Designing an antibody Fv against a Cytophagales DUF2384 protein

The site on this DUF2384 domain-containing protein from Cytophagales poses a mixed chemical problem: acidic and basic side chains lie side by side, close to hydrophobic ones, so a group that suits one residue may repel its neighbour. All structures and binding outcomes here are computed predictions, not measurements.

Target: MEITVRVEDSEGPFLMELLRKFSFVQDVKQNQSSIASQIDVLWQQKASKLFETRKDFDSWLKNPNQAIDKRIPVDLLSEDGGFEVVTKLMGRLEHGIMA

Starting design: VH: QVQLVQSGAEVKKPGSSVKVSCKASGYNFTIFRMHWVRQAPGQGLEWIGYINPGSGSIEYNQKFKDKATITADESTNTAYMELSSLRSEDTAVYYCARGLGLRSYWGQGTLVTVSS VL: DIQMTQSPSTLSASVGDRVTITCSASSSVGYLHWYQQKPGKAPKLLIYTVSNLQSGVPARFSGSGSGTEFTLTISSLQPDDFATYYCHQLDDDSSTFGQGTKVEVK

Predicted starting complex, target first:
Amino acid sequence: MEITVRVEDSEGPFLMELLRKFSFVQDVKQNQSSIASQIDVLWQQKASKLFETRKDFDSWLKNPNQAIDKRIPVDLLSEDGGFEVVTKLMGRLEHGIMA
Amino acid sequence: QVQLVQSGAEVKKPGSSVKVSCKASGYNFTIFRMHWVRQAPGQGLEWIGYINPGSGSIEYNQKFKDKATITADESTNTAYMELSSLRSEDTAVYYCARGLGLRSYWGQGTLVTVSS
Amino acid sequence: DIQMTQSPSTLSASVGDRVTITCSASSSVGYLHWYQQKPGKAPKLLIYTVSNLQSGVPARFSGSGSGTEFTLTISSLQPDDFATYYCHQLDDDSSTFGQGTKVEVK
Repeated sequence: MEITVRVEDSEGPFLMELLRKFSFVQDVKQNQSSIASQIDVLWQQKASKLFETRKDFDSWLKNPNQAIDKRIPVDLLSEDGGFEVVTKLMGRLEHGIMA
Repeated sequence: QVQLVQSGAEVKKPGSSVKVSCKASGYNFTIFRMHWVRQAPGQGLEWIGYINPGSGSIEYNQKFKDKATITADESTNTAYMELSSLRSEDTAVYYCARGLGLRSYWGQGTLVTVSS
Repeated sequence: DIQMTQSPSTLSASVGDRVTITCSASSSVGYLHWYQQKPGKAPKLLIYTVSNLQSGVPARFSGSGSGTEFTLTISSLQPDDFATYYCHQLDDDSSTFGQGTKVEVK
């Protein structure tokens, strides 16, 4: 299970250090951009030309997707390489392929 | 290639009902809204409502909330609109449309004529 | 619901004329589109999201506006442009067409 949290910039290093002390925490990573920022980038660059409204895009991001084994696209944005996977899914959608 | 093929023209008596179908092909049926729009003879376009087959979202123009029922069958990639308690004022061409902006595709239209 | 009012309802014009159609919304809209429709045909998208020209639409068509006031302009009317034009708003939960503007031969 992966958990993503939003914290104030000044508290980030402390929280990351604290989380690394638990034996059941496998990996702690800092995203260079927030998930909200990544969603806005995806909307501005591609999704606004695919989805009829922002609501439809947000819904698509939050629902299980068969093309990625029922994983949820928004959850992938917190993983390494997830942005590229979501971008590729939208590329398939643009060409009429199931995403 | 995206296609929307609607069921054929219908002639109905007042008080009856009709179910118009819209079969979609060439795209992922669950991603895009399917809208229904009508146009009475010589009149403008009226939005009836939409269904998003993937999310299950359905919305109606308040004018049609008690007149129209919009459904979708994911297994056949087909959207439906049923009109109840038909009156002569319901005589119109009924269109299905995948989206109403960029990337919109429209069906050919289905004429529903209501006459006694 | 958002109400969309077009002006004028009918417009008589000659080839070469500059044509302007306005659309007024009762409140701020989500997405504003313009459609062209000829008799017996489904509507055809001309402009999406206020000012973006749809692929294959001639450059003489343009859109502008913000808030509640929007304009479709045809810079030099051509014979193919005699048709009915609709403004259209879309948001998360609703959609509304204007009543239409018929552009006809003077």

HC and LC mark the binder's heavy and light chains, and residues without either label belong to the target. Numbering is sequential along each chain. The starting design is the first running best.

1. Q: HC Phe32 in CDR-H1 grazes Leu50, HC Ser55 in CDR-H2 grazes Ser59, and LC Leu90 in CDR-L3 rests against Glu52 and Thr53. What do HC F32L, HC S55D and LC L90S do?

A: They are predicted to stabilize the complex, giving a new running best. HC Leu32, Ile31 and Arg103 gain contact with Ile97, HC Asp55 hydrogen-bonds to Ser59, and LC Ser90 only brushes Glu52. Covering Ile97 and adding a hydrogen bond may outweigh the lost packing, though no mutation is isolated.

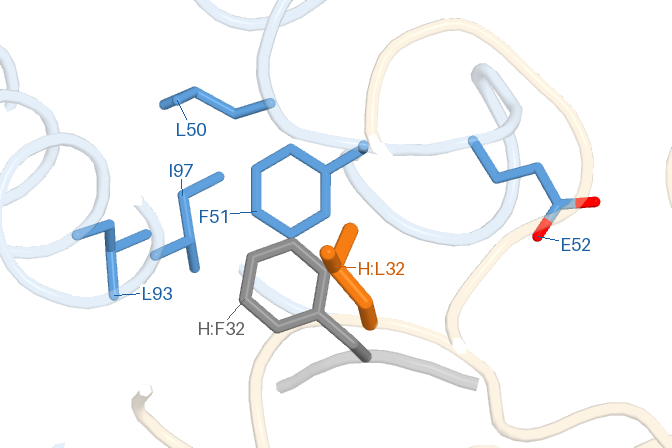
HC F32L near Leu50, Phe51 and Ile97, with the old side chain gray, the new one orange and target residues blue. Here and below, any dashes link polar atoms that lie close in one sampled model; some don't hold up in repeat predictions, and the text doesn't count them.

2. Q: HC Gly26 in CDR-H1 just reaches Gly96, and HC Asp55 hydrogen-bonds to Ser59. How does a variant with HC G26D and D55G fare?

A: It is predicted to be strongly damaging and is dropped. No reliable binding arrangement emerges. Glycine cannot supply a side-chain hydrogen bond to Ser59, and replacing HC Gly26 may also strain its loop.

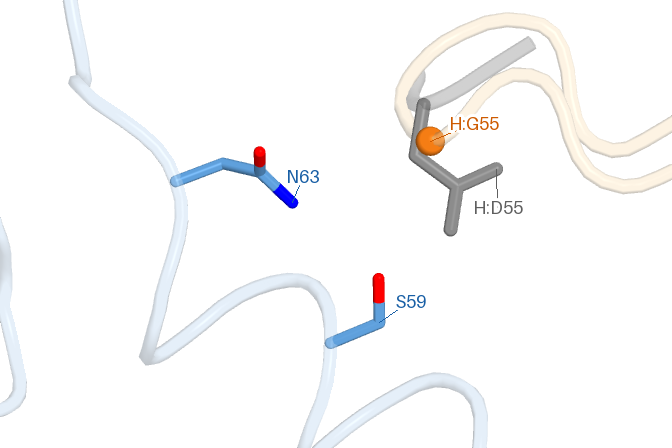
HC D55G beside Ser59 and Asn63.

3. Q: In CDR-H3, HC Gly99 grazes Glu52, HC Leu102 lies against Lys49, and HC Arg103 contacts Ile97 and hydrogen-bonds to the Lys49 backbone. What follows from HC G99S, L102H and R103W?

A: The variant is predicted to destabilize the complex, so the running best stands. The binder shifts: HC Ser99 and Trp103 meet Glu52, the latter with a hydrogen bond, and HC His102 bonds to the Ser48 backbone. HC Ile31 and Leu32 lose Ile97, suggesting that accommodating the new rings costs hydrophobic contact.

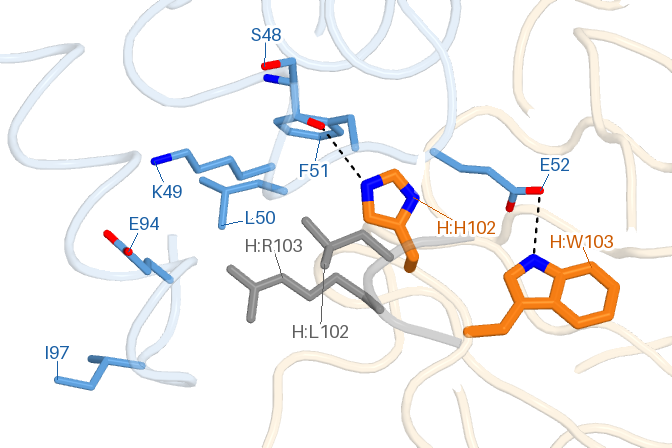
HC R103W and L102H with Ser48, Lys49, Glu52 and Ile97.

4. Q: HC Gly26 lightly touches Gly96, as LC Asp91 in CDR-L3 does Thr53. What is the effect of HC G26P with LC D91Y?

A: The pair is predicted to be damaging and is not kept. HC Pro26 has no steady contact, and LC Tyr91 only grazes Thr53. HC Arg103 gains Leu50 but, like HC Ile31 and Leu32, loses Ile97, perhaps because rigid proline reshapes CDR-H1.

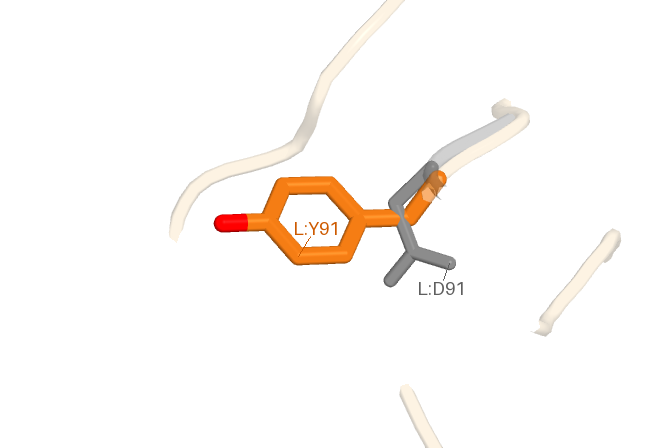
LC D91Y, with no target residue near enough to draw.

5. Q: HC Leu102 contacts Lys49, while LC Tyr31 in CDR-L1 lies against Trp43 and Thr53 and hydrogen-bonds to the Arg54 backbone. What about HC L102F with LC Y31E?

A: These mutations are predicted to destabilize the complex and are set aside. HC Phe102 keeps Lys49, LC Glu31 has no stable partner, and HC Leu32 loses Ile97. Extra negative charge near Glu52, or extra bulk in CDR-H3, could be responsible.

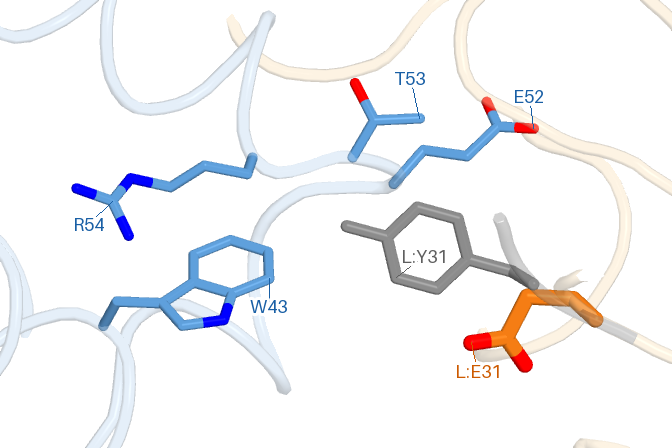
LC Y31E with Trp43, Glu52, Thr53 and Arg54.

6. Q: HC Gly26 skims Gly96, HC Asp55 bonds to Ser59, and the backbone of HC Leu100 in CDR-H3 hydrogen-bonds to Glu52. How do HC G26F, D55F and L100V fare?

A: They are predicted to be severely damaging, leaving the running best unchanged. The binder cannot be placed with confidence. Phenylalanine cannot reproduce the Ser59 bond, and the other mutations may distort their loops, but these effects cannot be separated.

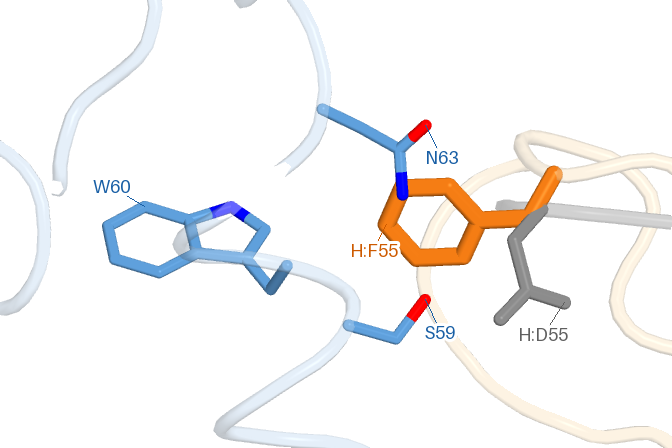
HC D55F, laid onto the earlier design's pose, near Ser59, Trp60 and Asn63.

7. Q: HC Ser57 in CDR-H2 has no lasting target contact, while HC Arg103 engages Ile97 and the Lys49 backbone. What do HC S57D and R103N do?

A: The pair is predicted to be advantageous and is carried forward. HC Asp57 forms a salt bridge with Lys55, despite nearing the similarly charged Asp56. HC Asn103 keeps Ile97 and hydrogen-bonds to the backbones of Lys49 and Leu50. Both the new charge pair and the fit of a compact amide may contribute.

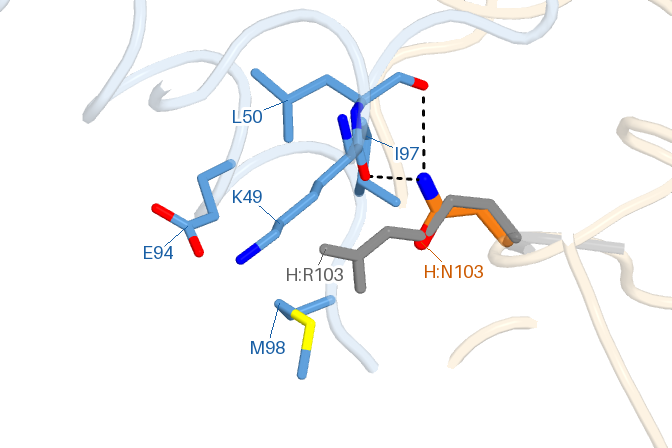
HC R103N with Lys49, Leu50, Glu94 and Ile97.

8. Q: HC Ile31 in CDR-H1 nestles against Leu93, Gly96 and Ile97, whereas LC Ser95 in CDR-L3 has no steady target partner. What happens with HC I31L and LC S95A?

A: The variant is predicted to destabilize the complex greatly and is discarded. It yields no dependable pose, so contacts do not explain why such conservative mutations cost so much, or which matters.

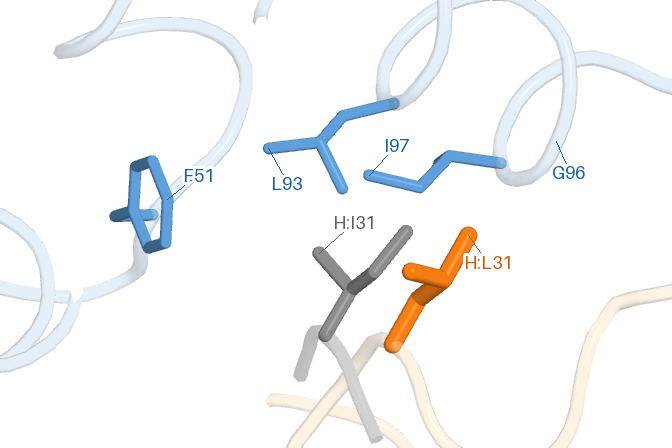
HC I31L with Phe51, Leu93, Gly96 and Ile97.

9. Q: In CDR-H1, HC Tyr27 rests on Ile97, and HC Arg33 hydrogen-bonds to Thr53 and forms a salt bridge with Asp56. What comes of HC Y27E and R33H?

A: The running best stays, as this pair is predicted to be highly damaging. The binder's placement becomes uncertain. Histidine, shorter and mostly neutral, probably cannot replace the salt bridge, while glutamate is a poor partner for hydrophobic Ile97.

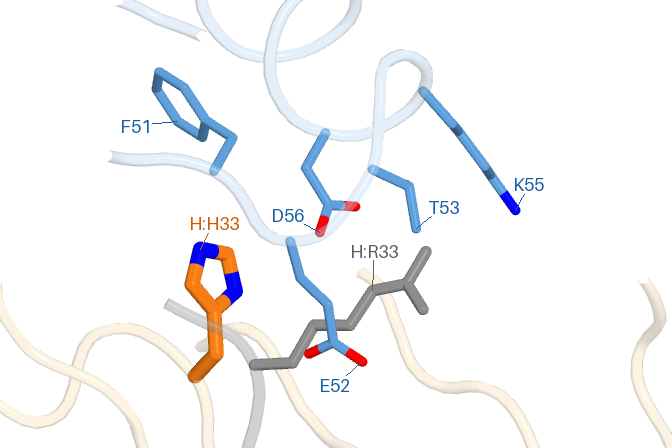
HC R33H, laid onto the earlier design's pose, with Glu52, Thr53 and Asp56.

10. Q: HC Tyr27 and Ile31 both contact Ile97, and the latter also meets Leu93 and Gly96. How do HC Y27H and I31F fare?

A: They are predicted to destabilize the complex sharply and are dropped. The binder adopts a different pose, with HC Phe31 against Lys49 and HC His27 lacking steady contact. Phenylalanine may be too bulky beside Leu93, and histidine may cover Ile97 less well.

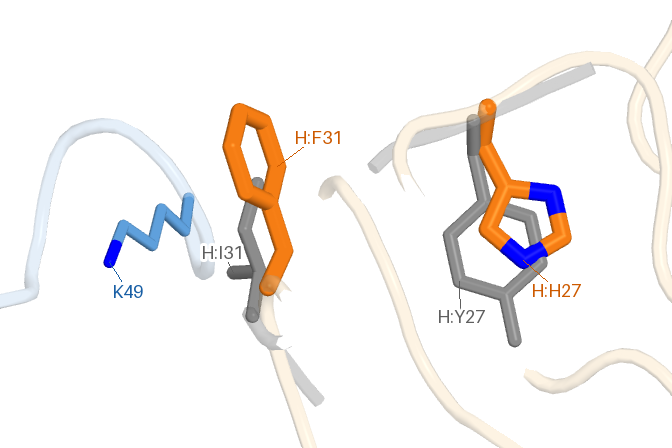
HC I31F and Y27H with Lys49, the old binder laid onto the new pose.

11. Q: HC Asn28 in CDR-H1 lies against Gly96, their backbones hydrogen-bonded, and HC Ile31 contacts Leu93, Gly96 and Ile97. What is the effect of HC N28L with I31L?

A: This variant is predicted to stabilize the complex and becomes the running best. HC Leu28 brushes Leu93, HC Leu31 sits against Phe51 and Leu93, and HC Tyr105 gains Ala99. Hydrophobic fit plausibly improves. Since HC I31L also appears in variant 8, its accompanying mutation seems to matter.

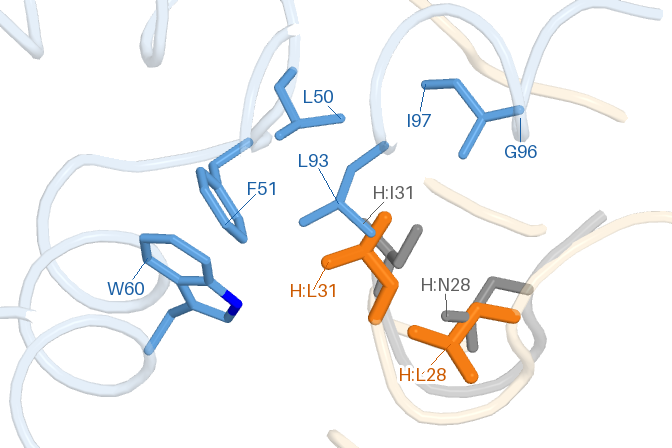
HC I31L and N28L with Phe51, Leu93, Gly96 and Ile97.

12. Q: HC Leu32 contacts Ile97, and LC Asp93 in CDR-L3 forms a salt bridge with Lys55. What do HC L32M and LC D93P do?

A: Predicted to be very damaging, they are not retained. No trustworthy pose results. Proline removes a charge partner for Lys55 and may bend CDR-L3, while flexible methionine may fit Ile97 less snugly.

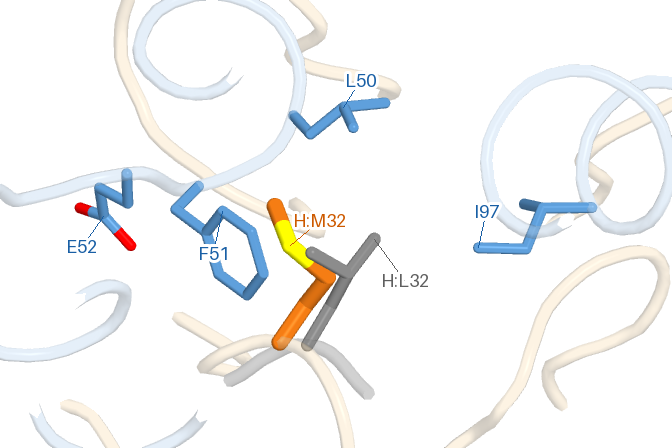
HC L32M with Leu50, Phe51, Glu52 and Ile97.

13. Q: HC Gly26 grazes Gly96, and LC Asp92 in CDR-L3 leans on Lys55. What follows from HC G26S with LC D92G?

A: The pair is predicted to destabilize the complex markedly, so the running best holds. HC Ser26 has no steady contact, and LC Gly92 only skims Thr53 and Lys55. HC Tyr50 loses its Lys55 hydrogen bond, HC Leu32 loses Ile97, and HC Val2 loses Ala99. These losses apparently outweigh new CDR-H1 contacts with Gly96 and Ile97.

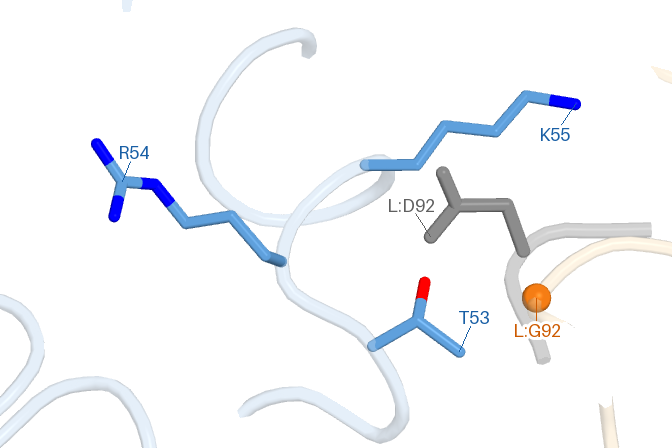
LC D92G with Thr53, Arg54 and Lys55.

14. Q: HC Arg33 engages Thr53 and Asp56, though close to positive Lys55, and HC Gly99 just reaches Glu52. How do HC R33S and G99D fare?

A: They are predicted to be strongly damaging and are rejected. The modelled binder has no well-defined position. Charge is a likely cause, since the variant removes a positive partner for Asp56 and puts a carboxylate near Glu52.

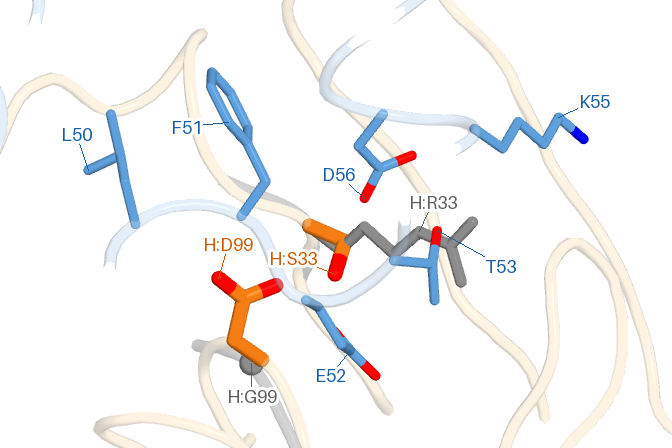
HC R33S and G99D, laid onto the earlier design's pose, with Glu52, Thr53, Lys55 and Asp56.

15. Q: HC Gly99 grazes Glu52, and LC Tyr31 rests against Trp43 and Thr53. What happens with HC G99S and LC Y31P?

A: The combination is predicted to be advantageous and becomes the running best. HC Ser99 still only grazes Glu52, and LC Pro31 makes no steady contact. The contacts do not explain the gain, though an effect on loop shape is possible.

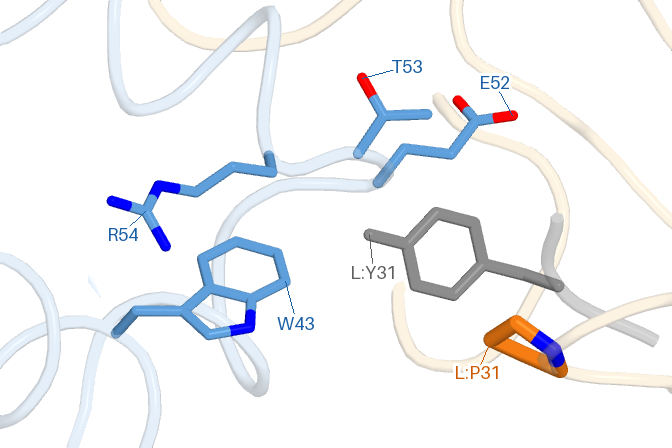
LC Y31P with Trp43, Glu52, Thr53 and Arg54.

16. Q: HC Gly26 lightly touches Gly96, as HC Asn52 in CDR-H2 does Asp56. What do HC G26Q and N52Y do?

A: They are predicted to destabilize the complex severely and are not kept. HC Gln26 has no stable partner, while HC Tyr52 presses on Asp56 and HC Leu28 on Gly96. HC Val2, Leu32 and Tyr50 lose the same contacts as in variant 13, which points tentatively to the shared loss of HC Gly26.

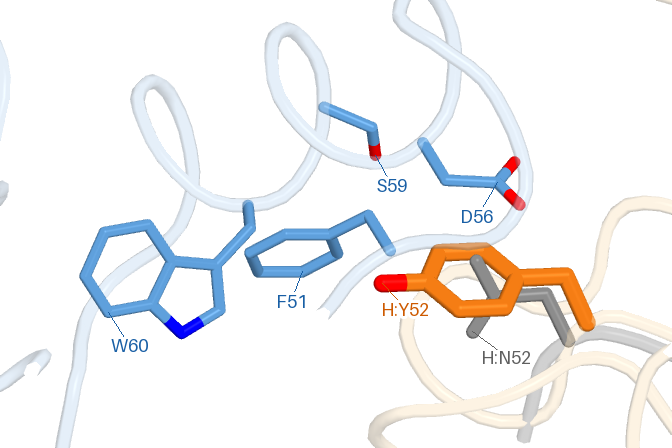
HC N52Y with Phe51, Asp56, Ser59 and Trp60.

The overall best is variant 15, predicted to form a far more stable complex than the starting design. It carries HC N28L, I31L, F32L, S55D, S57D, G99S and R103N, with LC Y31P and L90S.

Final design: VH: QVQLVQSGAEVKKPGSSVKVSCKASGYLFTLLRMHWVRQAPGQGLEWIGYINPGDGDIEYNQKFKDKATITADESTNTAYMELSSLRSEDTAVYYCARSLGLNSYWGQGTLVTVSS VL: DIQMTQSPSTLSASVGDRVTITCSASSSVGPLHWYQQKPGKAPKLLIYTVSNLQSGVPARFSGSGSGTEFTLTISSLQPDDFATYYCHQSDDDSSTFGQGTKVEVK

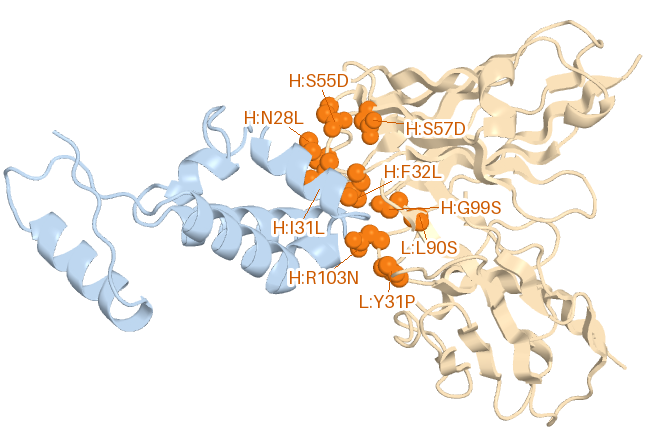
The whole final complex, with the target pale blue, the binder pale orange and side chains that differ from the start as orange spheres.

Against this target, the predictions favor hydrophobic cover: HC Leu31 on Phe51 and Leu93, HC Tyr27 and Leu32 on Ile97, and HC Val2 and Tyr105 on Ala99. In CDR-H3 they favor aliphatic HC Leu102 against Lys49 and hydrogen-bonding partners for the target backbone, namely HC Arg98 for Ile97 and compact HC Asn103 for Lys49 and Leu50.

On the polar surface they favor positive HC Arg33 for Asp56, and acidic HC Asp57, LC Asp92 and LC Asp93 around Lys55. Hydrogen bonds complete the fit, linking HC Tyr50 to Lys55, HC Asp55 to Ser59, and HC His35 and the HC Leu100 backbone to Glu52.

The predictions disfavor replacing HC Gly26, placing large rings at HC positions 31, 102 or 103, adding acids near Glu52, and removing the partners of Lys55, Asp56 or Ser59. Every variant combines mutations, so each single-position preference remains an inference.